Designing a minibinder against a fimbrial protein

The surface that the binder covered on its target, a fimbrial protein from Gammaproteobacteria, consisted mainly of two strands and the largely hydrophobic side chains between them. The binder, 65 residues long, laid a strand of its own along each, pairing backbone with backbone, while its loops and one helix met polar and charged residues nearby. All structures and binding effects here were computed estimates, and only experiments could confirm them.

Target sequence: MIRLWLGLSLLAFSGALLAECELNSTQRSVDYLPVRPAERQQAGDKPVALPDKQFVLYVHCDKPQRIRLFFDSAYAQNGRFALGNHGEMNITAGQAVADDRDVMLVPVRSAGAPITAEAAKRSRIVLNQGIAFVQGEEIEASQLSVVLNVASMMESQAITDRVTYRGNLQIRVVTP

Starting binder: MTDEEIRRLLEDFPEDPPIYLLEFDEATGYLNVTVFQLPGMTDEELVAFFRDDPDGRRAFEALAR

Here is the predicted structure of the unmutated complex.
Amino acid sequence: MIRLWLGLSLLAFSGALLAECELNSTQRSVDYLPVRPAERQQAGDKPVALPDKQFVLYVHCDKPQRIRLFFDSAYAQNGRFALGNHGEMNITAGQAVADDRDVMLVPVRSAGAPITAEAAKRSRIVLNQGIAFVQGEEIEASQLSVVLNVASMMESQAITDRVTYRGNLQIRVVTP
Amino acid sequence: MTDEEIRRLLEDFPEDPPIYLLEFDEATGYLNVTVFQLPGMTDEELVAFFRDDPDGRRAFEALAR
């Protein structure tokens, strides 16, 4: 019995290297949209824009590390962040701060990809890709914040019964 | 929450507005987005949605702040 617990502890020891950073954000934002029936009818099948929503992501690491964020969705369709059948979310990152230093963003294709793109203050979030943070070179930090702007569109067709549209943004912290 | 609290909240709403709920789940790193359209519901059906439906309860709690 003691040997089995020691073996499990060794495996947990290896697992500790995988959980060095924590991700946090604003927990909830709710709004109602006074979209009139006439505006919905005029749009026909075309999506109607929702008010933009901003969220601040916070990453806290036990030690200064390279931090990259990667993005996915359970509702991805045709390379887009879907919202229901005909809606979508367009997400932009900006206003990045690493250990109290303003930093710039660079899109990256994979967790280990070299930084080859031009740095910018804002970057569009692309499905199955990430962003890295640079100040000349890729930064190492123990704290990072970044603002996400979520610009969503929903279906606008006439609805006679209750309808629920779902989407998500899946965010992973990666420390290459 | 009471049915009367829910009815009071609903009196301030314009016609059938969609409800736009964004929630971040710290355990998974998921930002979940839900949009509800609730056309043609009676007052009792709306009260029941905000009282009993898990999505409705979350929306009411956020709107009642």
């Amino acid at each position: 019995m003691i040997r089995l617990w020691l073996g499990l502890s060794l495996l947990a020891f290896s697992g500790a290297l995988l959980a060095e950073c924590e991700l946090n954000s604003t927990q909830r934002s709710v709004d109602y949209l006074p979209v009139r029936p006439a505006e919905r009818q005029q749009a026909g099948d075309k999506p109607v824009a929702l008010p933009d929503k901003q969220f601040v992501l916070y990453v806290h690491c036990d030690k200064p590390q390279r931090i990259r964020l990667f993005f996915d969705s359970a509702y991805a369709q045709n390379g887009r962040f879907a919202l229901g059948n005909h809606g979508e979310m367009n997400i932009t990152a900006g206003q990045a701060v690493a250990d109290d230093r303003d930093v710039m963003l660079v899109p990256v294709r994979s967790a280990g990809a070299p930084i080859t793109a031009e740095a910018a203050k804002r970057s569009r979030i692309v499905l199955n890709q990430g962003i890295a943070f640079v100040q000349g070179e890729e930064i190492e930090a123990s704290q990072l914040s970044v603002v996400l702007n979520v610009a969503s569109m929903m279906e606008s067709q006439a609805i006679t019964d209750r309808v629920t549209y779902r989407g998500n943004l899946q965010i992973r912290v990666v420390t290459p | 929450m009471t049915d009367e609290e829910i009815r009071r909240l609903l009196e301030d709403f314009p016609e059938d507005p969609p409800i736009y709920l964004l929630e971040f789940d710290e355990a998974t790193g998921y930002l979940n987005v839900t949009v509800f359209q609730l056309p043609g519901m009676t007052d009792e059906e709306l009260v029941a949605f905000f009282r009993d439906d898990p999505d409705g309860r979350r929306a009411f709690e956020a709107l009642a702040r």

Each step made one change to the best design so far and was judged against that design.

The first change, p.Gln37Phe, drew a prediction of no real difference. In the binder's second strand, Gln37 had made a backbone hydrogen bond with target Val163 and rested against Tyr165. Phenylalanine kept both and also reached target Leu33, Met154 and Ile159. Those hydrophobic neighbors seemed to suit a ring, yet the added contact brought no clear benefit, and glutamine stayed.

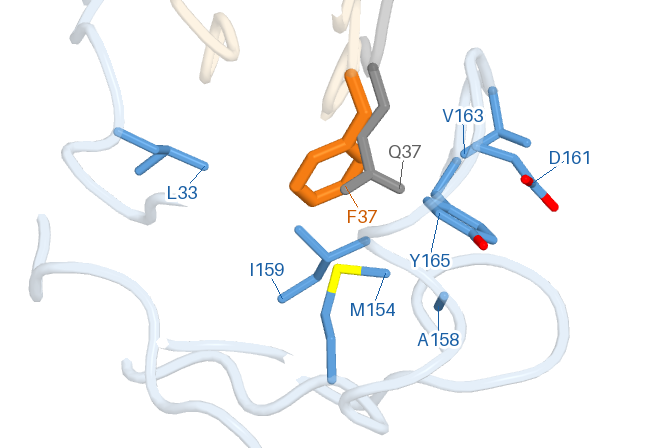
The site of p.Gln37Phe near target Leu33, Met154, Ile159, Val163 and Tyr165, with the old side chain in gray, the new one in orange and target residues in blue. In every panel, a dashed line is a polar contact in that particular model; a bond that most other predictions lack is treated as absent in the text.

With p.Glu26Tyr, the binder was expected to bind less tightly. Glu26, in the loop joining the binder's two strands, had lain against target Asn24. The tyrosine variant could not be placed on the target with confidence, so there were no new contacts to explain the loss. Glutamate was retained.

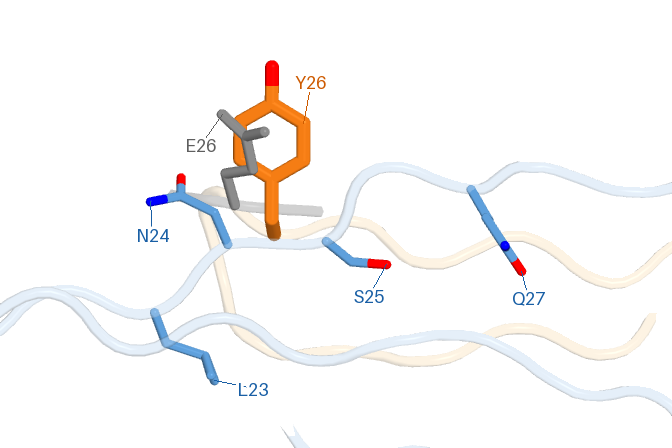
The site of p.Glu26Tyr beside target Leu23, Asn24, Ser25 and Gln27.

Introducing p.Leu21Tyr likely made a poorer binder than the best design so far. Leu21, in the first strand, had packed against target Arg28 and Val30. Again the modelled complex was too uncertain to interpret. A bulky, rigid ring may have fitted poorly here, and leucine stayed.

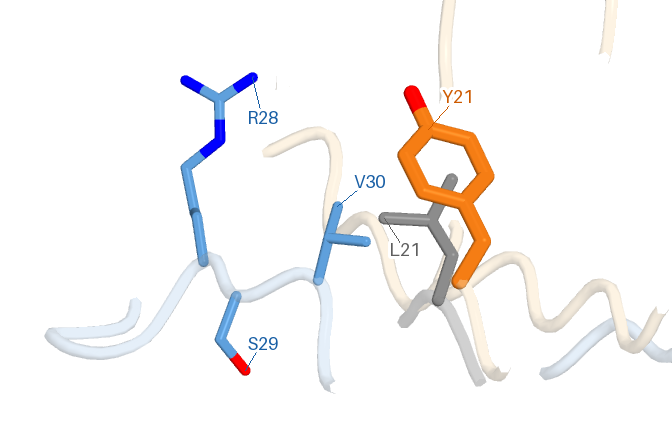
The site of p.Leu21Tyr beside target Arg28, Ser29 and Val30.

What p.Pro18Leu did to predicted binding was improve it greatly. Pro18, in the first strand, had shared a backbone hydrogen bond with target Leu33 and touched Leu33 and Val35. Leucine preserved all this and extended to target Met154. It plausibly filled the hydrophobic patch better, and it also supplied the backbone NH that proline lacks, which generally suits a strand. The design with Leu18 became the best so far.

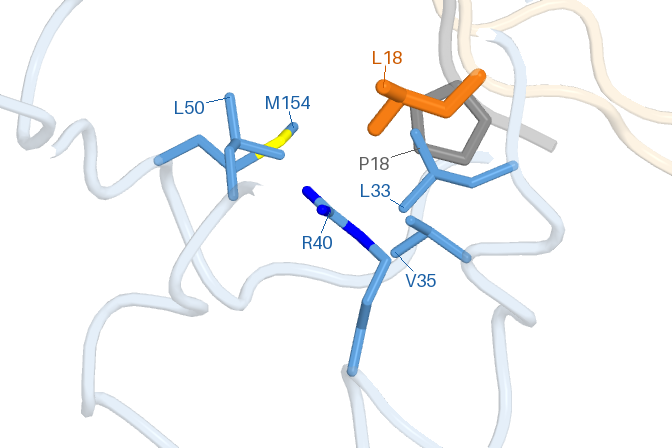
The site of p.Pro18Leu among target Leu33, Val35, Arg40, Leu50 and Met154.

For p.Ala59Val, the computed call was no appreciable difference. Neither side chain, in the binder's third helix, held a steady contact with the target. Elsewhere, binder Asp55 gained a salt bridge to target Arg162, while binder Leu18 and Gln37 lost touch with Met154. This suggested that reaching Met154 was not the whole reason for leucine's advantage. Alanine remained.

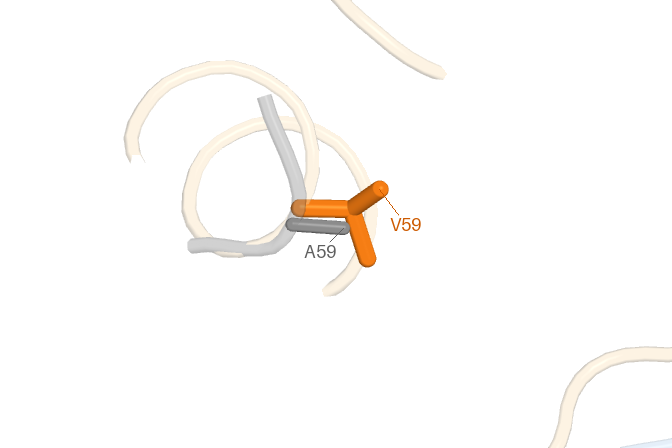
The site of p.Ala59Val, with no target residue close enough to be drawn.

With p.Pro14Asp, the binder was expected to bind about as tightly. Pro14, in the loop before the first strand, had rested on target Tyr32 and Pro34, whereas aspartate only grazed them. That packing apparently contributed little. The change was not kept.

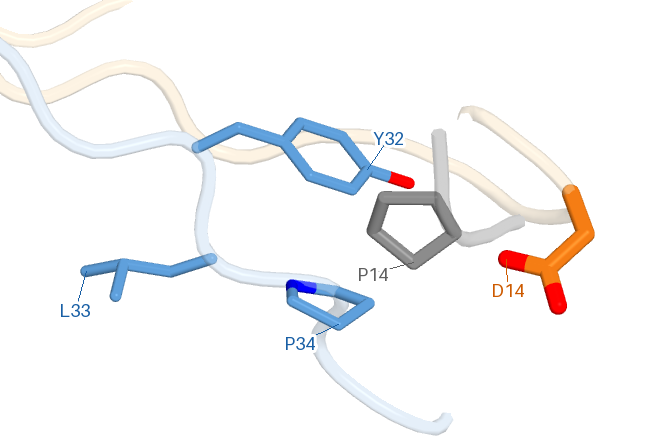
The site of p.Pro14Asp beside target Tyr32, Leu33 and Pro34.

Placing p.Gln37Tyr in the binder likely made a better binder than the best design so far. Glutamine had by then been touching target Met154 and Tyr165. Tyrosine kept the backbone bond to Val163 and packed against target Val35, Ile159, Val163 and Tyr165. Binder Asp16 also gained a backbone bond to target Val35, although binder Leu18 and Val35 lost contact with Met154.

A ring with a polar tip may have suited this hydrophobic patch. Phenylalanine, however, had been tried before Leu18 was present, so the difference between the rings could not be assigned to the hydroxyl alone. Tyr37 was carried forward with Leu18.

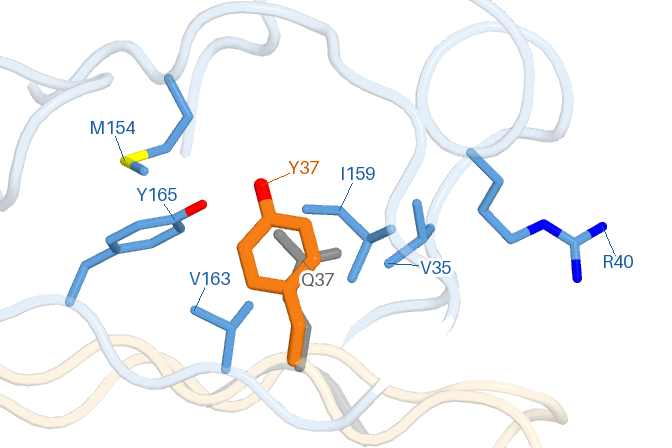
The site of p.Gln37Tyr among target Val35, Arg40, Met154, Ile159, Val163 and Tyr165.

The effect of p.Phe24Leu on predicted binding was to reduce it sharply. Phe24, in the first strand, had covered target Leu23, Asn24, Ser25 and Gln27 and made a backbone bond with Gln27. Leucine kept Asn24 and Ser25 and reached Phe55, but lost Leu23 and Gln27. Distant contacts went too, including binder Asp16's new backbone bond. A broad, flat ring probably seated this end of the strand better, and phenylalanine stayed.

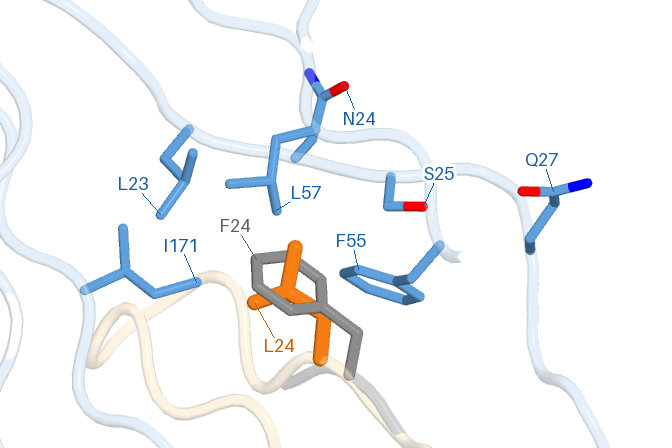
The site of p.Phe24Leu near target Leu23, Asn24, Ser25, Gln27 and Phe55.

For p.Tyr20Phe, the predicted call was worse. Tyr20, in the first strand, had paired its backbone with target Asp31, packed against Leu50, Pro51, Lys53 and Ser152, and hydrogen-bonded to Ser152. Phenylalanine kept most of the packing but lost Pro51 and the bond to Ser152. A new salt bridge between binder Glu23 and target Arg28 did not make up the difference. The hydroxyl evidently helped at this partly polar site, so tyrosine stayed.

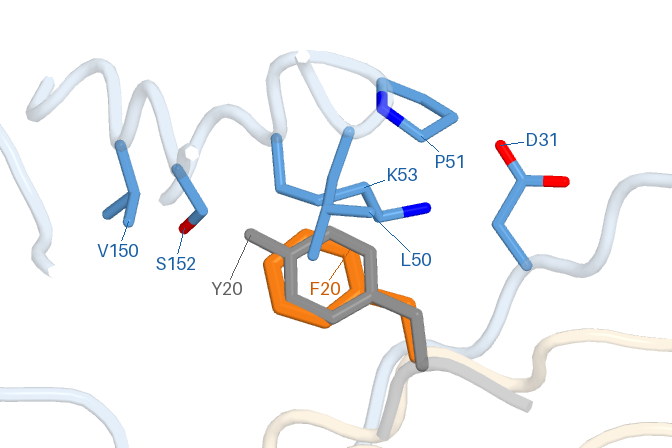
The site of p.Tyr20Phe among target Asp31, Leu50, Pro51, Lys53 and Ser152.

With p.Tyr30Arg, the binder was expected to bind more tightly. Tyr30, in the second strand, had simply leaned on target Gln170. Arginine formed a salt bridge with target Asp72 and a hydrogen bond with Gln170, and it packed against Arg172 despite their like charges.

The binder also shifted on the target. Its Leu31 now paired with the backbone of target Ile171 in place of Leu169, while its Leu18 stopped packing on target Leu33 and Val35. The gain could have come from the charge pair, the new strand alignment or both. Arg30 joined Leu18 and Tyr37 in the best design so far.

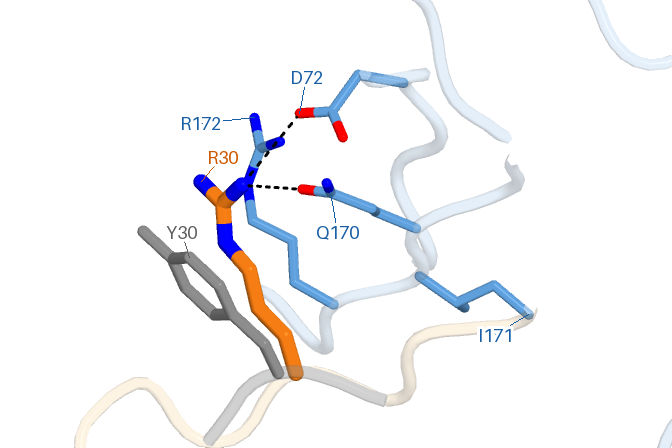
The site of p.Tyr30Arg near target Asp72, Gln170, Ile171 and Arg172, with the old binder laid onto the new pose.

The binder with p.Leu18Ile was likely on par with the best design so far. In the shifted arrangement, Leu18 had packed on target Leu50 and kept its backbone bond with Leu33. Isoleucine did the same and also touched target Leu33 and Val35. Either branched hydrophobic residue seemed adequate, and leucine was retained.

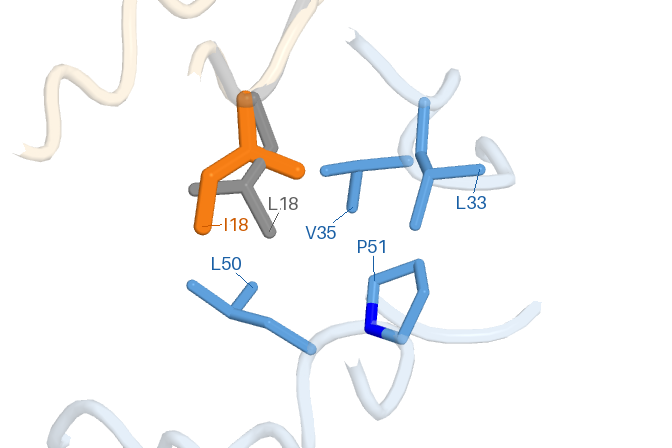
The site of p.Leu18Ile among target Leu33, Val35, Leu50 and Pro51.

What p.Leu31Phe did to predicted binding was essentially nothing. Leu31, in the second strand, had touched target Leu23 and Ile171. Phenylalanine kept the packing and backbone bond with Ile171 and exchanged Leu23 for Ser25, Phe55 and Leu57, while binder Asn32 lost its hydrogen bond to target Asn168. The site apparently had room for a ring without rewarding it, and leucine stayed.

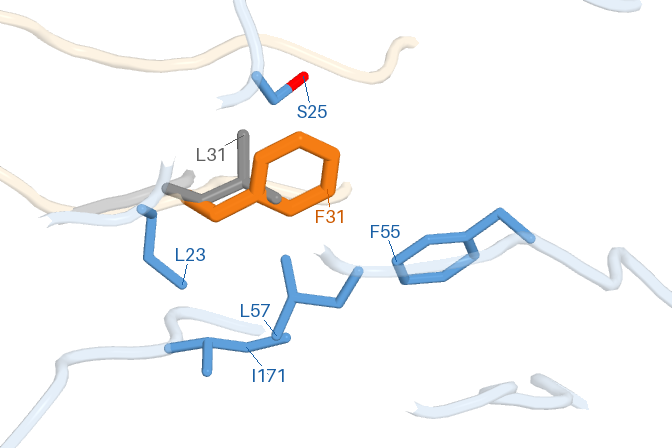
The site of p.Leu31Phe among target Leu23, Ser25, Phe55, Leu57 and Ile171.

For p.Leu63Met, the computed verdict was about the same. Leu63, in the third helix, had rested on target Val30. The longer, more flexible methionine reached both Val30 and Tyr32, but this extra peripheral contact seemed to matter little. It was not carried forward.

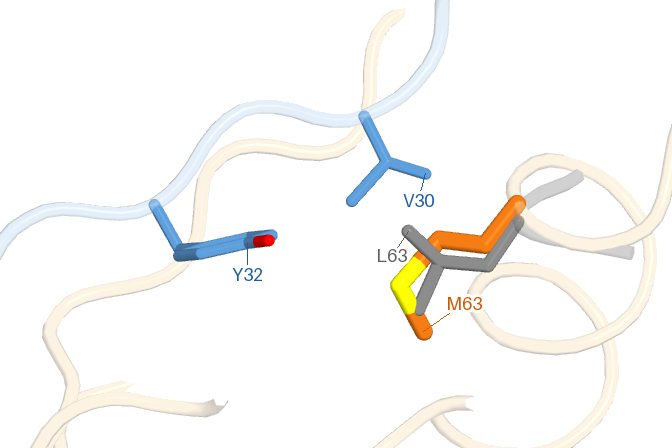
The site of p.Leu63Met beside target Val30 and Tyr32.

With p.Tyr20Glu, the binder was expected to bind far less tightly. Since the shift, Tyr20 had packed against target Lys53 and Phe55. Glutamate kept the backbone bond to Asp31 but traded that packing for contact with Leu50 and a hydrogen bond to Ser152. The binder moved again, and its Arg30 lost the salt bridge to target Asp72.

Taken with the phenylalanine result, this suggested that neither a bare ring nor a hydrogen-bonding group alone could replace tyrosine. A charge may also have been costly so near hydrophobic side chains. Tyr20 remained.

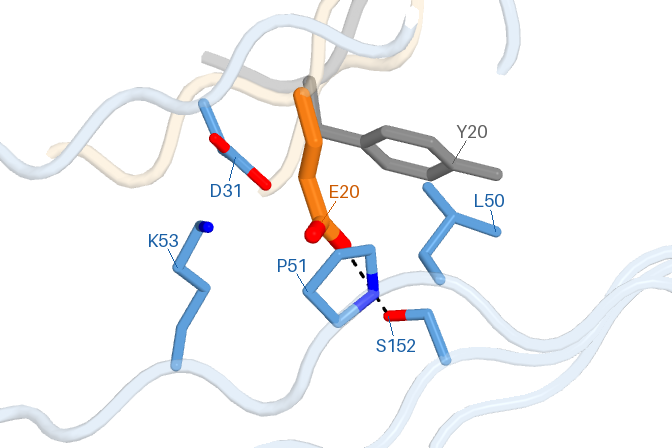
The site of p.Tyr20Glu among target Asp31, Leu50, Pro51, Lys53 and Ser152, with the old binder laid onto the new pose.

Putting p.Gly29Asp in the binder likely left it level with the best design so far. Gly29, early in the second strand, had only brushed target Leu23 and Ile171. Aspartate brushed Ile171 and Arg172 without forming a salt bridge, and neighboring binder Arg30 exchanged its hydrogen bond to target Gln170 for packing. Glycine was kept.

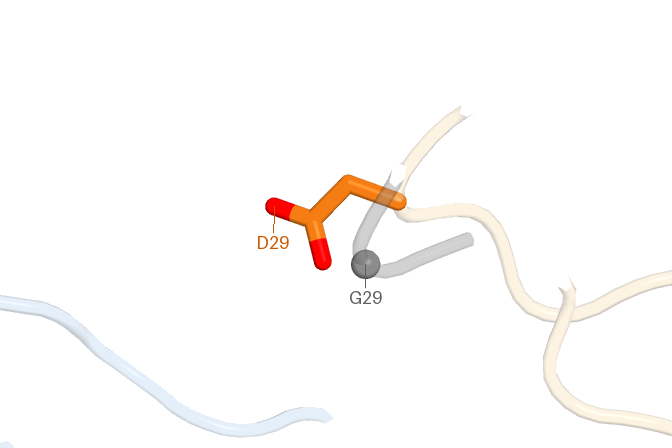
The site of p.Gly29Asp, with no target residue drawn.

The effect of p.Phe24Tyr on predicted binding was negligible. Phe24 had by then packed only on target Leu23, and tyrosine made just glancing contact there. Tolerance of tyrosine, set against the heavy cost of leucine, pointed to a preference for a ring, although the two were tried in different poses. Phenylalanine stayed.

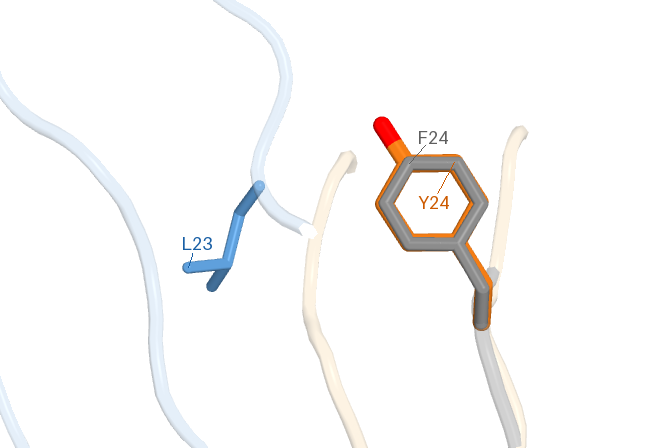
The site of p.Phe24Tyr beside target Leu23.

For p.Thr34His, the predicted call was no meaningful difference. Both side chains, in the second strand, merely skimmed target Gly167 and Asn168. Nearby hydrogen bonds rearranged, with binder Asn32 taking over from Arg30 as the partner of target Gln170. The side chain at position 34 seemed to contribute little, and threonine remained.

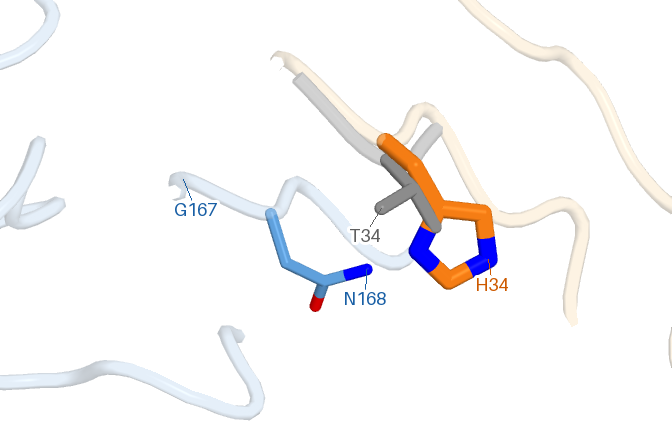
The site of p.Thr34His beside target Gly167 and Asn168.

With p.Leu21Trp, the binder was expected to bind much less tightly. Leu21 had been making only light contact with target Ser29 and Val30. Tryptophan packed against Arg28 and Val30, while binder Leu22 lost its packing on target Ser29. These contacts hardly explained so large a loss, but the earlier tyrosine result supported the inference that large rings fitted badly here. Leucine was retained.

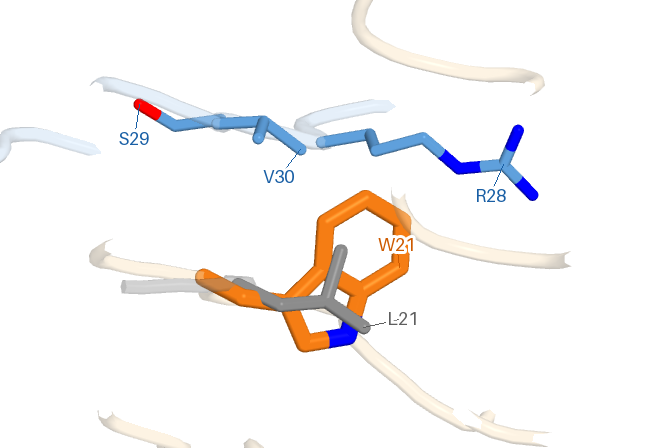
The site of p.Leu21Trp beside target Arg28, Ser29 and Val30, with the old binder laid onto the new pose.

The best design overall carried p.Pro18Leu, p.Tyr30Arg and p.Gln37Tyr. It was predicted to bind far better than the starting design, and its interface was modelled with confidence.

Final binder: MTDEEIRRLLEDFPEDPLIYLLEFDEATGRLNVTVFYLPGMTDEELVAFFRDDPDGRRAFEALAR

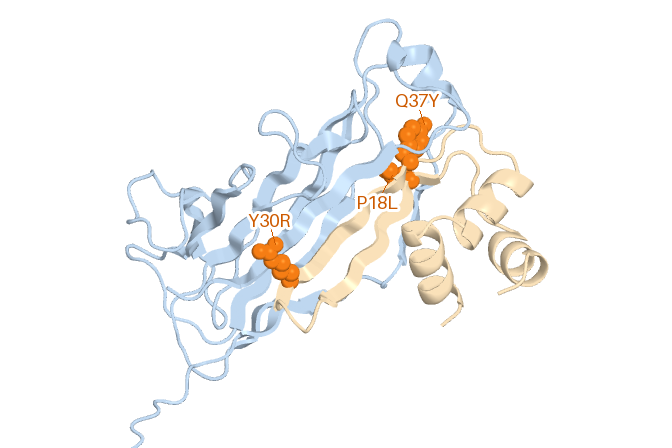
The whole final complex, with the target in pale blue, the binder in pale orange and the side chains that differ from the start as orange spheres.

For this target, the predictions favored a binder with two well-paired strands. In the final model, binder positions 18, 20 and 22 paired with target Leu33, Asp31 and Ser29, and binder positions 31, 33, 35 and 37 with target Ile171, Leu169, Gly167 and Tyr165. The preferred binder side chains were leucine or isoleucine at 18, tyrosine at 20, an aromatic ring at 24, arginine at 30 within reach of target Asp72, and tyrosine at 37 against the patch around target Ile159 and Tyr165. Position 31 accepted either leucine or phenylalanine.

The substitutions tried at binder positions 14, 29, 34, 59 and 63 made little predicted difference, and added contacts alone were a poor guide to improvement. The predictions argued against proline at 18, phenylalanine or glutamate at 20, large rings at 21, leucine at 24 and tyrosine at 26.